The starting design is a nanobody that sits against a helical face of its target, a response regulatory domain-containing protein from Thermaceae, with CDR3 reaching toward the neighbouring loops.

Target: MPRILVIDDDPGVVNFLRRGLSLEGFEVWTATEGLAGLEVFEQVEPHLVILDRRLVGMGGLEVLERLRAAHPQVPVVLLSGSDPKPGEQVNPDVTYLVKPVNFDILISTIRSLLQGRGSNAT

Starting nanobody: QVQLVESGGGLVQAGGSLRLSCAASRSDSPFYMMGWYRQAPGKQRELVADIFRSGVPEYADSVKGRFTIARDNAKNTAYLQMNSLKPEDTAVYYCNAFSFRGGRGSLWGQGTQVTVSS

Predicted complex (target, then binder):
């Protein structure tokens, strides 16, 4: 069962994603702060991270930088309130989705990213 | 612009019941999920119950068997039936809803006070 980590400082979003993704066949861990999210990552070793760009304290881009430094192959879905910077290309394993996120699109995105990596990403 | 309006809070004796309602200010597509959180003084806001648009509920362990969440998708309204109330249930109860249409995360109501006296 694929393991997903959700990092978002809105408890309503975190709770929705936890419940929604669990019904889609994922094991879900959650954090509402960047540092706590990195700690959960090390304990759980998730196959994919859903990360809000805007977080209180350590921002989502800083969390992403730390994940890429230590775990360059784990796919990340970055949730943003706005489009990516014009012309910017980021790590090909980072997928940007603009909030509010269509849940069906999120699910298909997660499944596509996990299909390309397989269960050996555990 | 959608706002959540809570009602049904108040003062009640231990062992009593209250029914909270949360209605959207506009008739839109049903929210993917609606729920109730509560916050007692000096504590963090905690999940009480939530319910998917499909009607599948979830409850905090502290309220299982006493509280029942339901929703009316046609009215975009959620209800929390709170039975066998205890003083420990005293808190401000906040309605929450998730939809993909807002520019922000989830939507929160302003809260309704529930006070359970011994």
């Amino acid at each position: 069962m694929p393991r997903i980590l959700v990092i978002d400082d809105d408890p309503g979003v975190v709770n929705f994603l936890r419940r929604g993704l669990s019904l889609e066949g994922f094991e879900v861990w959650t954090a509402t702060e960047g540092l706590a999210g990195l700690e959960v990552f090390e304990q759980v070793e998730p196959h994919l991270v859903i990360l809000d760009r805007r977080l209180v304290g350590m921002g989502g881009l800083e969390v992403l930088e730390r994940l890429r430094a230590a775990h360059p192959q784990v796919p990340v879905v970055l949730l943003s309130g706005s489009d990516p910077k014009p012309g910017e290309q980021v790590n090909p394993d980072v997928t940007y989705l603009v909030k509010p996120v269509n849940f069906d699109i999120l699910i298909s995105t997660i499944r596509s990213l996990l299909q390309g990596r397989g269960s050996n990403a555990t | 612009q959608v706002q959540l309006v809570e009602s049904g809070g108040g003062l009640v004796q231990a062992g009593g019941s209250l029914r909270l309602s949360c209605a959207a200010s506009r008739s839109d597509s049903p929210f993917y999920m609606m729920g109730w959180y509560r916050q007692a003084p000096g504590k963090q806001r905690e999940l009480v119950a939530d319910i998917f648009r499909s009607g599948v509920p979830e409850y905090a362990d502290s309220v299982k068997g006493r509280f029942t969440i339901a929703r009316d998708n046609a009215k975009n309204t959620a209800y929390l039936q709170m039975n066998s109330l205890k003083p420990e249930d005293t808190a401000v109860y906040y309605c929450n809803a998730f939809s993909f249409r807002g520019g922000r995360g989830s939507l929160w109501g302003q809260g309704t006070q529930v006070t359970v006296s011994s």

Numbering runs sequentially along each chain, without an antibody scheme. The binder's Tyr32, Met33, Phe52, Phe98 and Phe100 gather around target Phe16, while its Asp50 and Glu58 form salt bridges with target Arg19. All structures and binding effects here are computed estimates, untested by experiment. Each mutant is compared with the parent sequence, the best design up to that point.

## Position 105

What does proline do in place of the binder's Gly105, a CDR3 residue that grazes target Asp10, Val13 and Lys99?

Prediction: The mutant comes out behind. Proline rests against target Val13, but binder Ser106 loses its backbone hydrogen bond to target Asp10, perhaps because the rigid ring constrains the loop.

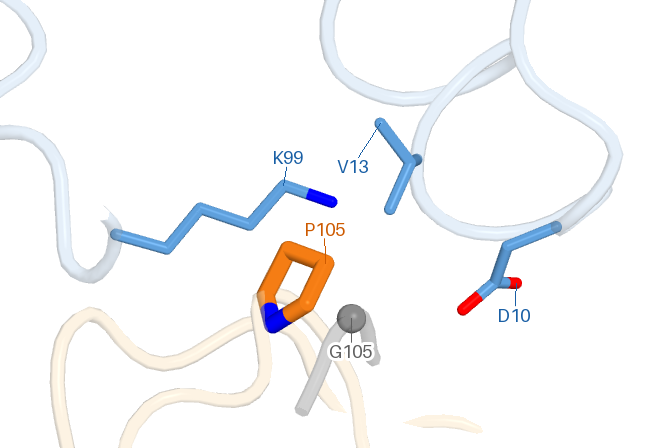
Proline in place of Gly105 near target Asp10, Val13 and Lys99, with the old side chain gray, the new one orange and target residues blue. Only one of the repeated predictions is pictured each time, with dashes for its possible hydrogen bonds; only those that persist from model to model count as bonds in the text.

## Positions 58 and 100

In CDR2, Glu58 pairs with target Arg18 and Arg19; in CDR3, Phe100 lies against target Phe16 and the stretch from Pro100 to Phe103. What happens with serine in place of Glu58 and asparagine in place of Phe100?

Prediction: This pair comes out ahead and becomes the parent sequence. Ser58 still touches target Arg19, which binder Met33 now also meets, while Asn100 only brushes the target. The mostly reduced contacts do not explain the gain.

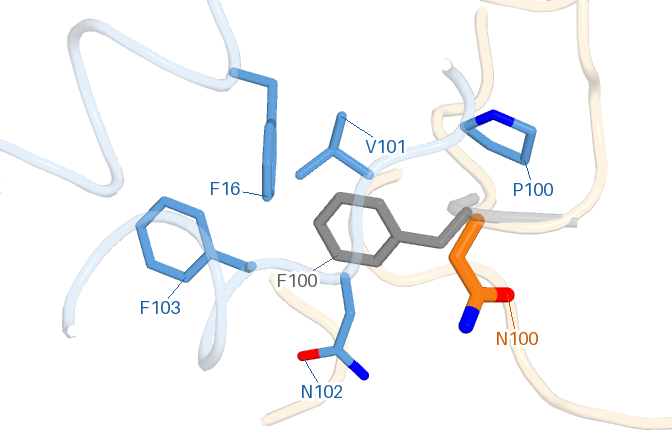
Asparagine in place of Phe100, with target Phe16 and Pro100 through Phe103.

## Positions 99 and 103

The binder's Ser99 and Gly103, both in CDR3, skim target Pro100, and Gly103 also skims target Lys99. How does it fare with threonine in place of Ser99 and phenylalanine in place of Gly103?

Prediction: The mutant moves ahead, and both substitutions stay. Thr99 makes no lasting contact. The new ring nestles among target Val13, Phe16, Leu17, Leu79 and Val101, and its backbone bonds to that of Val101. Filling this hydrophobic pocket probably helps, though the substitution is not tested alone.

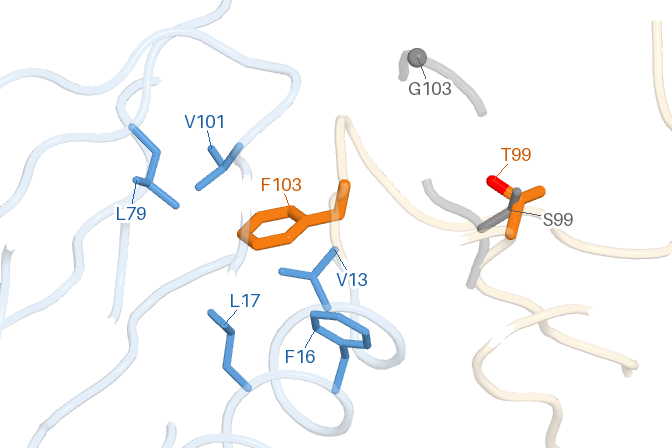
Phenylalanine in place of Gly103 and threonine in place of Ser99, with target Val13, Phe16, Leu17, Leu79 and Val101, the old binder overlaid on the new pose.

## Position 101

Arg101 in CDR3 forms a salt bridge with target Asp104, and both packs and shares a backbone hydrogen bond with target Phe103. What about glutamate in place of Arg101?

Prediction: It falls behind. Glu101 holds no steady contact, plausibly because the substitution removes this parent's positive partner for target Asp104.

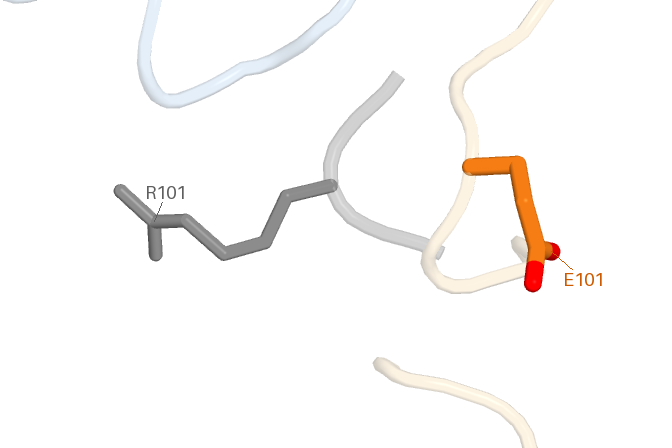
Glutamate in place of Arg101, the old binder overlaid on the new pose, with no target residue near enough to draw.

## Positions 96 and 104

Within CDR3, Asn96 grazes target Gly12, while Arg104 lies along target Lys99 and Pro100, bonding to Lys99 through its backbone. What follows from isoleucine in place of Asn96 and tryptophan in place of Arg104?

Prediction: The mutant lands far behind. Trp104 keeps the packing without the hydrogen bond, and binder Tyr37 loses target Pro11, Gly12 and Asn15. The bulky ring may shift the binder, but Ile96 could also be responsible.

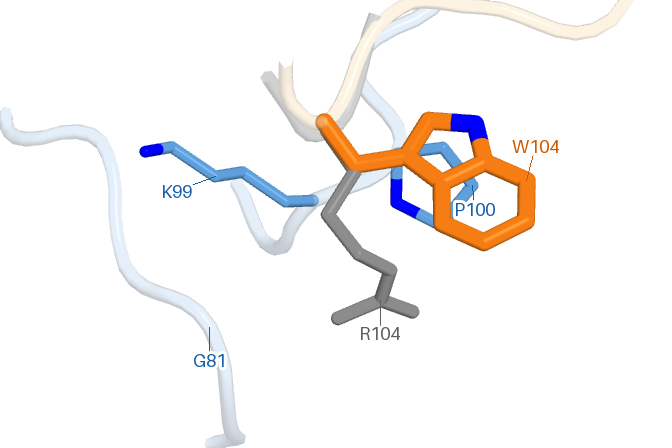
Tryptophan in place of Arg104, beside target Gly81, Lys99 and Pro100.

## Position 100

The binder's Asn100 now only brushes target Phe16. How does arginine do in place of Asn100?

Prediction: Arginine comes out ahead and joins the parent sequence. It forms salt bridges with target Glu24 and Asp104, and packs and makes a backbone hydrogen bond with target Phe103. Its length and positive charge appear to suit this acidic edge, where it takes over Asp104 from binder Arg101.

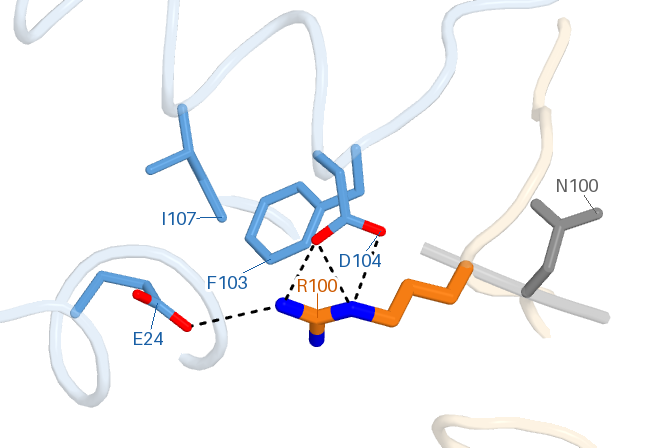
Arginine in place of Asn100, with target Glu24, Phe103, Asp104 and Ile107, the old binder overlaid on the new pose.

## Position 32

Tyr32 in CDR1 leans on target Phe16 and Phe103. What changes with phenylalanine in place of Tyr32?

Prediction: The two finish about level, so tyrosine stays. Both contacts persist, suggesting that the hydroxyl adds little.

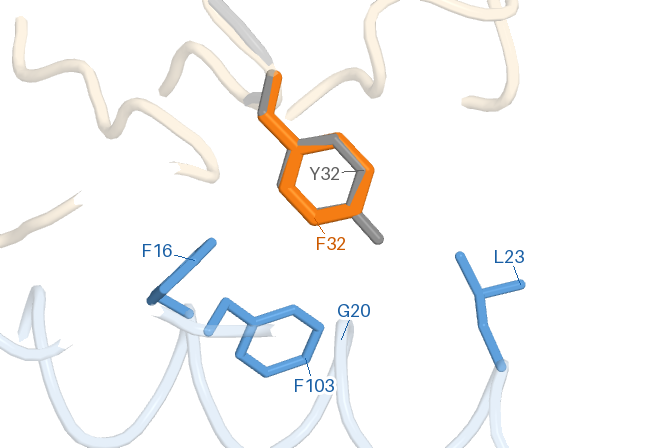
Phenylalanine in place of Tyr32, with target Phe16, Gly20, Leu23 and Phe103.

## Positions 56, 58 and 101

Binder Val56 bonds through its backbone to target Arg19, which Ser58 also touches, and the backbone of binder Arg101 bonds to target Asn102. What comes of serine in place of Val56, glutamate in place of Ser58 and serine in place of Arg101?

Prediction: The result is roughly a tie, and the parent sequence stands. Both backbone bonds survive, as they need no particular side chain. Glu58 regains salt bridges with target Arg18 and Arg19, without net benefit in this combination.

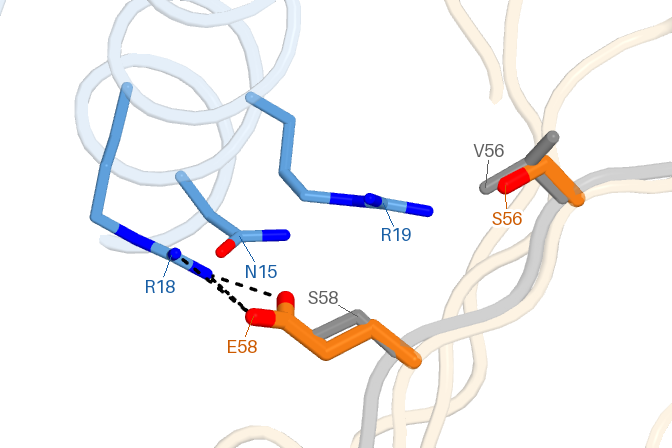
Glutamate in place of Ser58 and serine in place of Val56, near target Asn15, Arg18 and Arg19.

## Positions 98, 101 and 104

In CDR3, Phe98 covers target Gly12, Val13 and Phe16, Arg101 bonds to target Asn102, and Arg104 contacts target Lys99 and Pro100. What happens with histidine in place of Phe98, glutamate in place of Arg101 and threonine in place of Arg104?

Prediction: The trio pulls ahead and is carried forward. His98 keeps the packing and bonds to the backbone of target Gly12, Thr104 bonds to that of target Val101, and Glu101 pairs backbones with target Asn102. Binder Phe103 also reaches target Leu106. The added hydrogen bonds may help, though credit cannot be divided. Glutamate is probably acceptable now because binder Arg100 serves target Asp104.

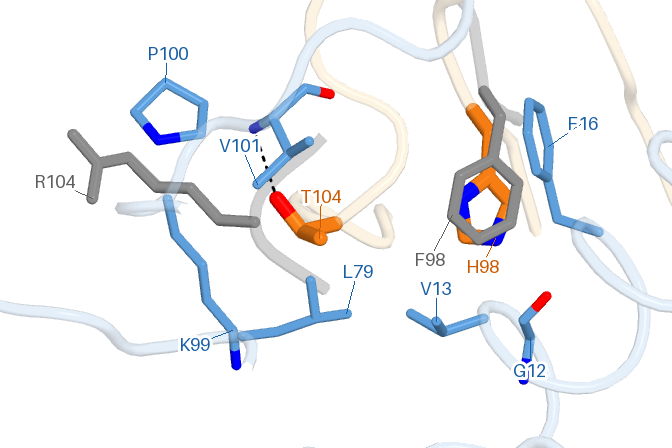
Threonine in place of Arg104 and histidine in place of Phe98, with target Gly12, Val13, Phe16, Leu79 and Lys99 through Val101.

## Position 101 again

Binder Glu101 meets target Asn102 backbone to backbone. How does leucine fare in place of Glu101?

Prediction: Leucine comes out behind. The backbone bond remains, and the contacts offer no clear reason for the loss.

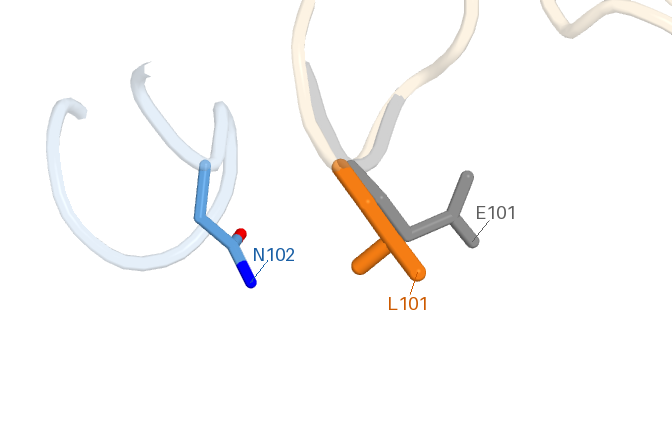
Leucine in place of Glu101, beside target Asn102.

## Positions 57 and 103

Pro57 in CDR2 grazes target Arg19, while binder Phe103 fills the pocket around target Val13, Phe16, Leu17, Val101 and Leu106. What about threonine in place of Pro57 and methionine in place of Phe103?

Prediction: This mutant drops far behind. Thr57 gains a backbone bond to target Arg19 as binder Val56 loses its own. Met103 keeps its backbone bond but no longer packs against target Val13 or Val101 through Phe103. A flexible chain likely fills the pocket less well than a ring, though losing proline may also matter.

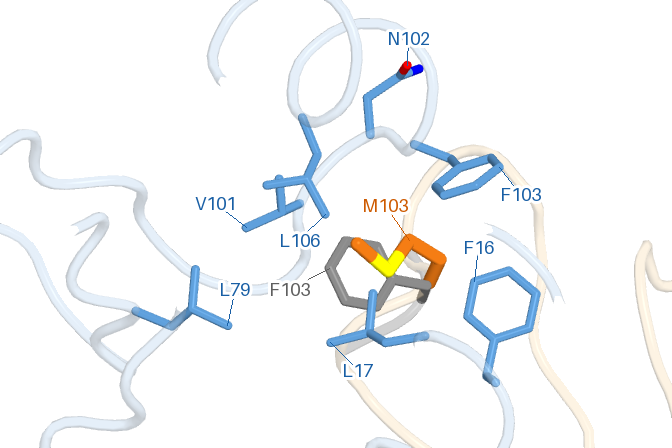
Methionine in place of binder Phe103, among target Phe16, Leu17, Leu79, Val101, Asn102, Phe103 and Leu106.

## Position 32 again

Binder Tyr32 now rests on target Phe16 alone. What does phenylalanine in place of Tyr32 do in this setting?

Prediction: Neither pulls ahead, and tyrosine remains. The contact is preserved, so either ring seems to serve.

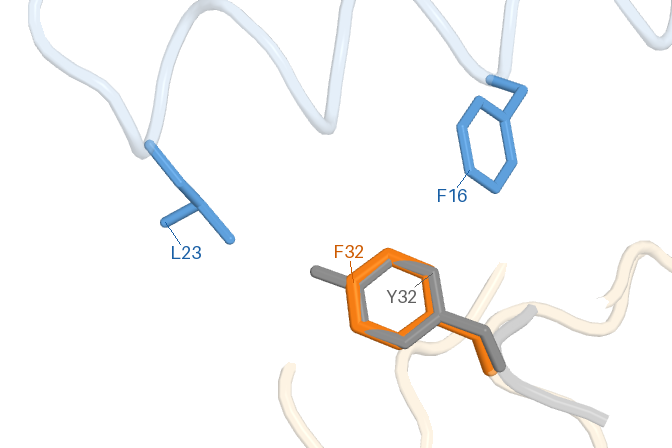
Phenylalanine in place of Tyr32, near target Phe16 and Leu23.

## Positions 33 and 106

Met33 in CDR1 touches target Phe16 and Arg19, and Ser106 in CDR3 hydrogen-bonds to target Asp10. What follows from leucine in place of Met33 and glycine in place of Ser106?

Prediction: The mutant stays about even and is not adopted. Leu33 keeps only Phe16, and Gly106 lets go of Asp10. These losses may be minor, or offset by a salt bridge between binder Arg100 and target Glu24.

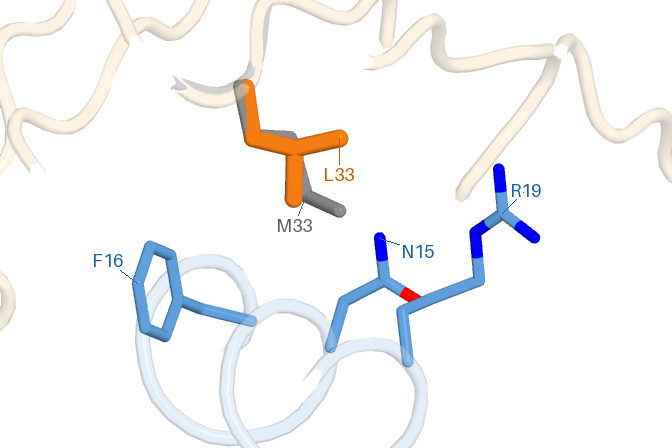
Leucine in place of Met33, with target Asn15, Phe16 and Arg19.

## Positions 52 and 104

Phe52 in CDR2 lies against target Arg19 and Leu23; binder Thr104 touches target Lys99 and bonds to Val101. How does the design do with valine in place of Phe52 and tyrosine in place of Thr104?

Prediction: It ends far behind. Val52 reaches only Leu23, and Tyr104 gives up threonine's contacts for target Pro100. Binder Glu101 also loses its bond to target Asn102. As with tryptophan, a large ring at 104 may displace the loop, but neither is tested alone.

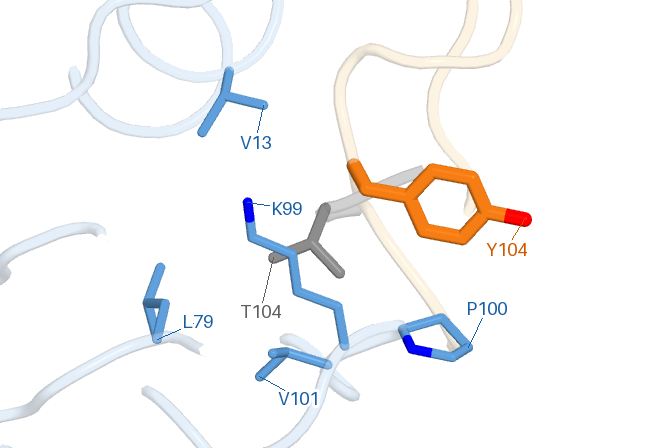
Tyrosine in place of Thr104, with target Val13, Leu79 and Lys99 through Val101.

## Positions 52 and 56

Binder Phe52 spans target Arg19 and Leu23, and the backbone of binder Val56 bonds to Arg19. What about leucine in place of Phe52 and aspartate in place of Val56?

Prediction: Little changes, and the parent sequence is kept. Asp56 adds a salt bridge to Arg19, perhaps offsetting Leu52's loss of Leu23 and binder Glu101's lost bond to target Asn102.

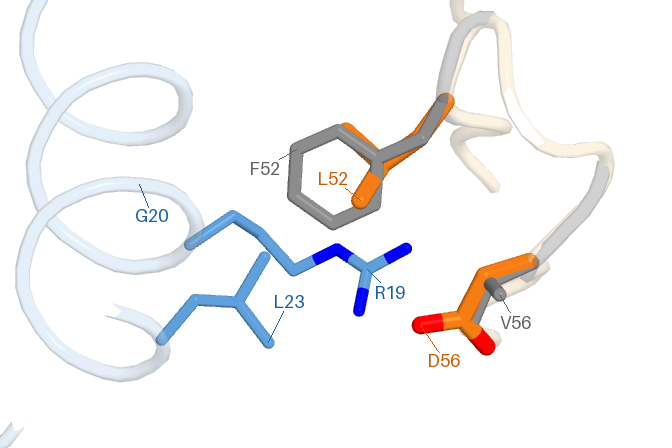
Leucine in place of Phe52 and aspartate in place of Val56, near target Arg19, Gly20 and Leu23.

## Positions 102 and 106

In CDR3, Gly102 brushes target Pro100 and Val101, and Ser106 bonds to target Asp10. What happens with alanine in place of Gly102 and asparagine in place of Ser106?

Prediction: The pair comes out behind. Ala102 gains a backbone bond to target Val101, and Asn106 keeps Asp10 while settling on target Gly12 and Val13. Binder His98 loses those same two residues, suggesting that it is crowded out.

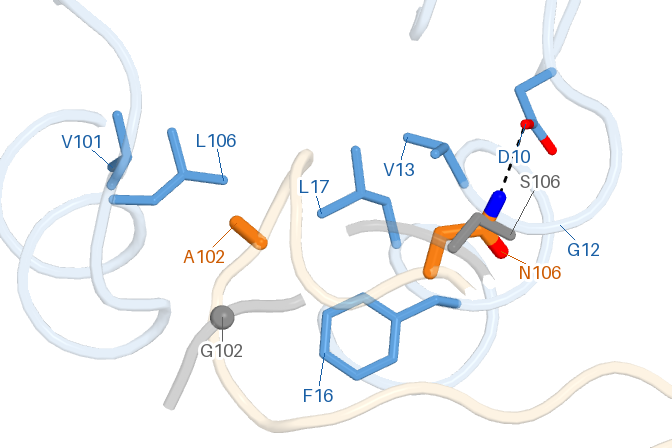
Alanine in place of Gly102 and asparagine in place of Ser106, with target Asp10, Gly12, Val13, Phe16, Leu17, Val101 and Leu106, the old binder overlaid on the new pose.

## What the target favors

The best design carries Ser58, His98, Thr99, Arg100, Glu101, Phe103 and Thr104. It comes out far ahead of the start in the prediction, with a confidently modelled interface.

Final nanobody: QVQLVESGGGLVQAGGSLRLSCAASRSDSPFYMMGWYRQAPGKQRELVADIFRSGVPSYADSVKGRFTIARDNAKNTAYLQMNSLKPEDTAVYYCNAHTREGFTGSLWGQGTQVTVSS

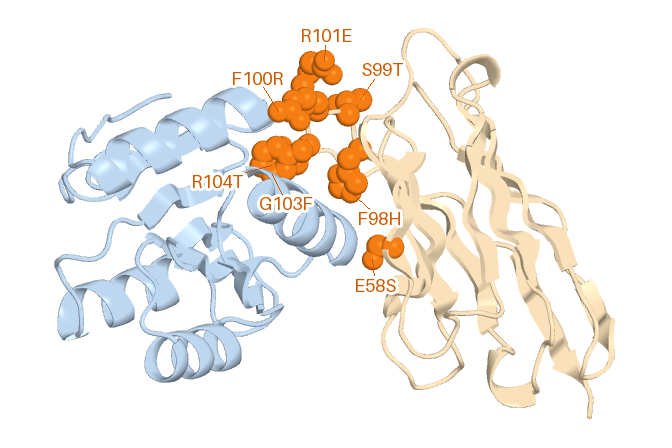
The final complex, with the target pale blue, the binder pale orange and side chains that differ from the start as orange spheres.

The predictions favor a CDR3 with phenylalanine at 103, filling the hydrophobic pocket beside target Phe16, and arginine at 100, facing target Asp104. Histidine at 98 and threonine at 104 supply hydrogen bonds to the target's backbone, although they are only tested together, alongside glutamate at 101, which fares better than leucine. Outside CDR3, either tyrosine or phenylalanine at 32 suits target Phe16, and binder Asp50, never varied, engages target Asn15 and Arg19.

Extra acidic partners for target Arg19 bring no evident predicted gain. The predictions argue against proline at 105 and against leaving target Asp104 without a positive partner. Less certainly, since these come from paired substitutions, they disfavor large rings at 104, methionine at 103 and larger side chains at 102 and 106 together.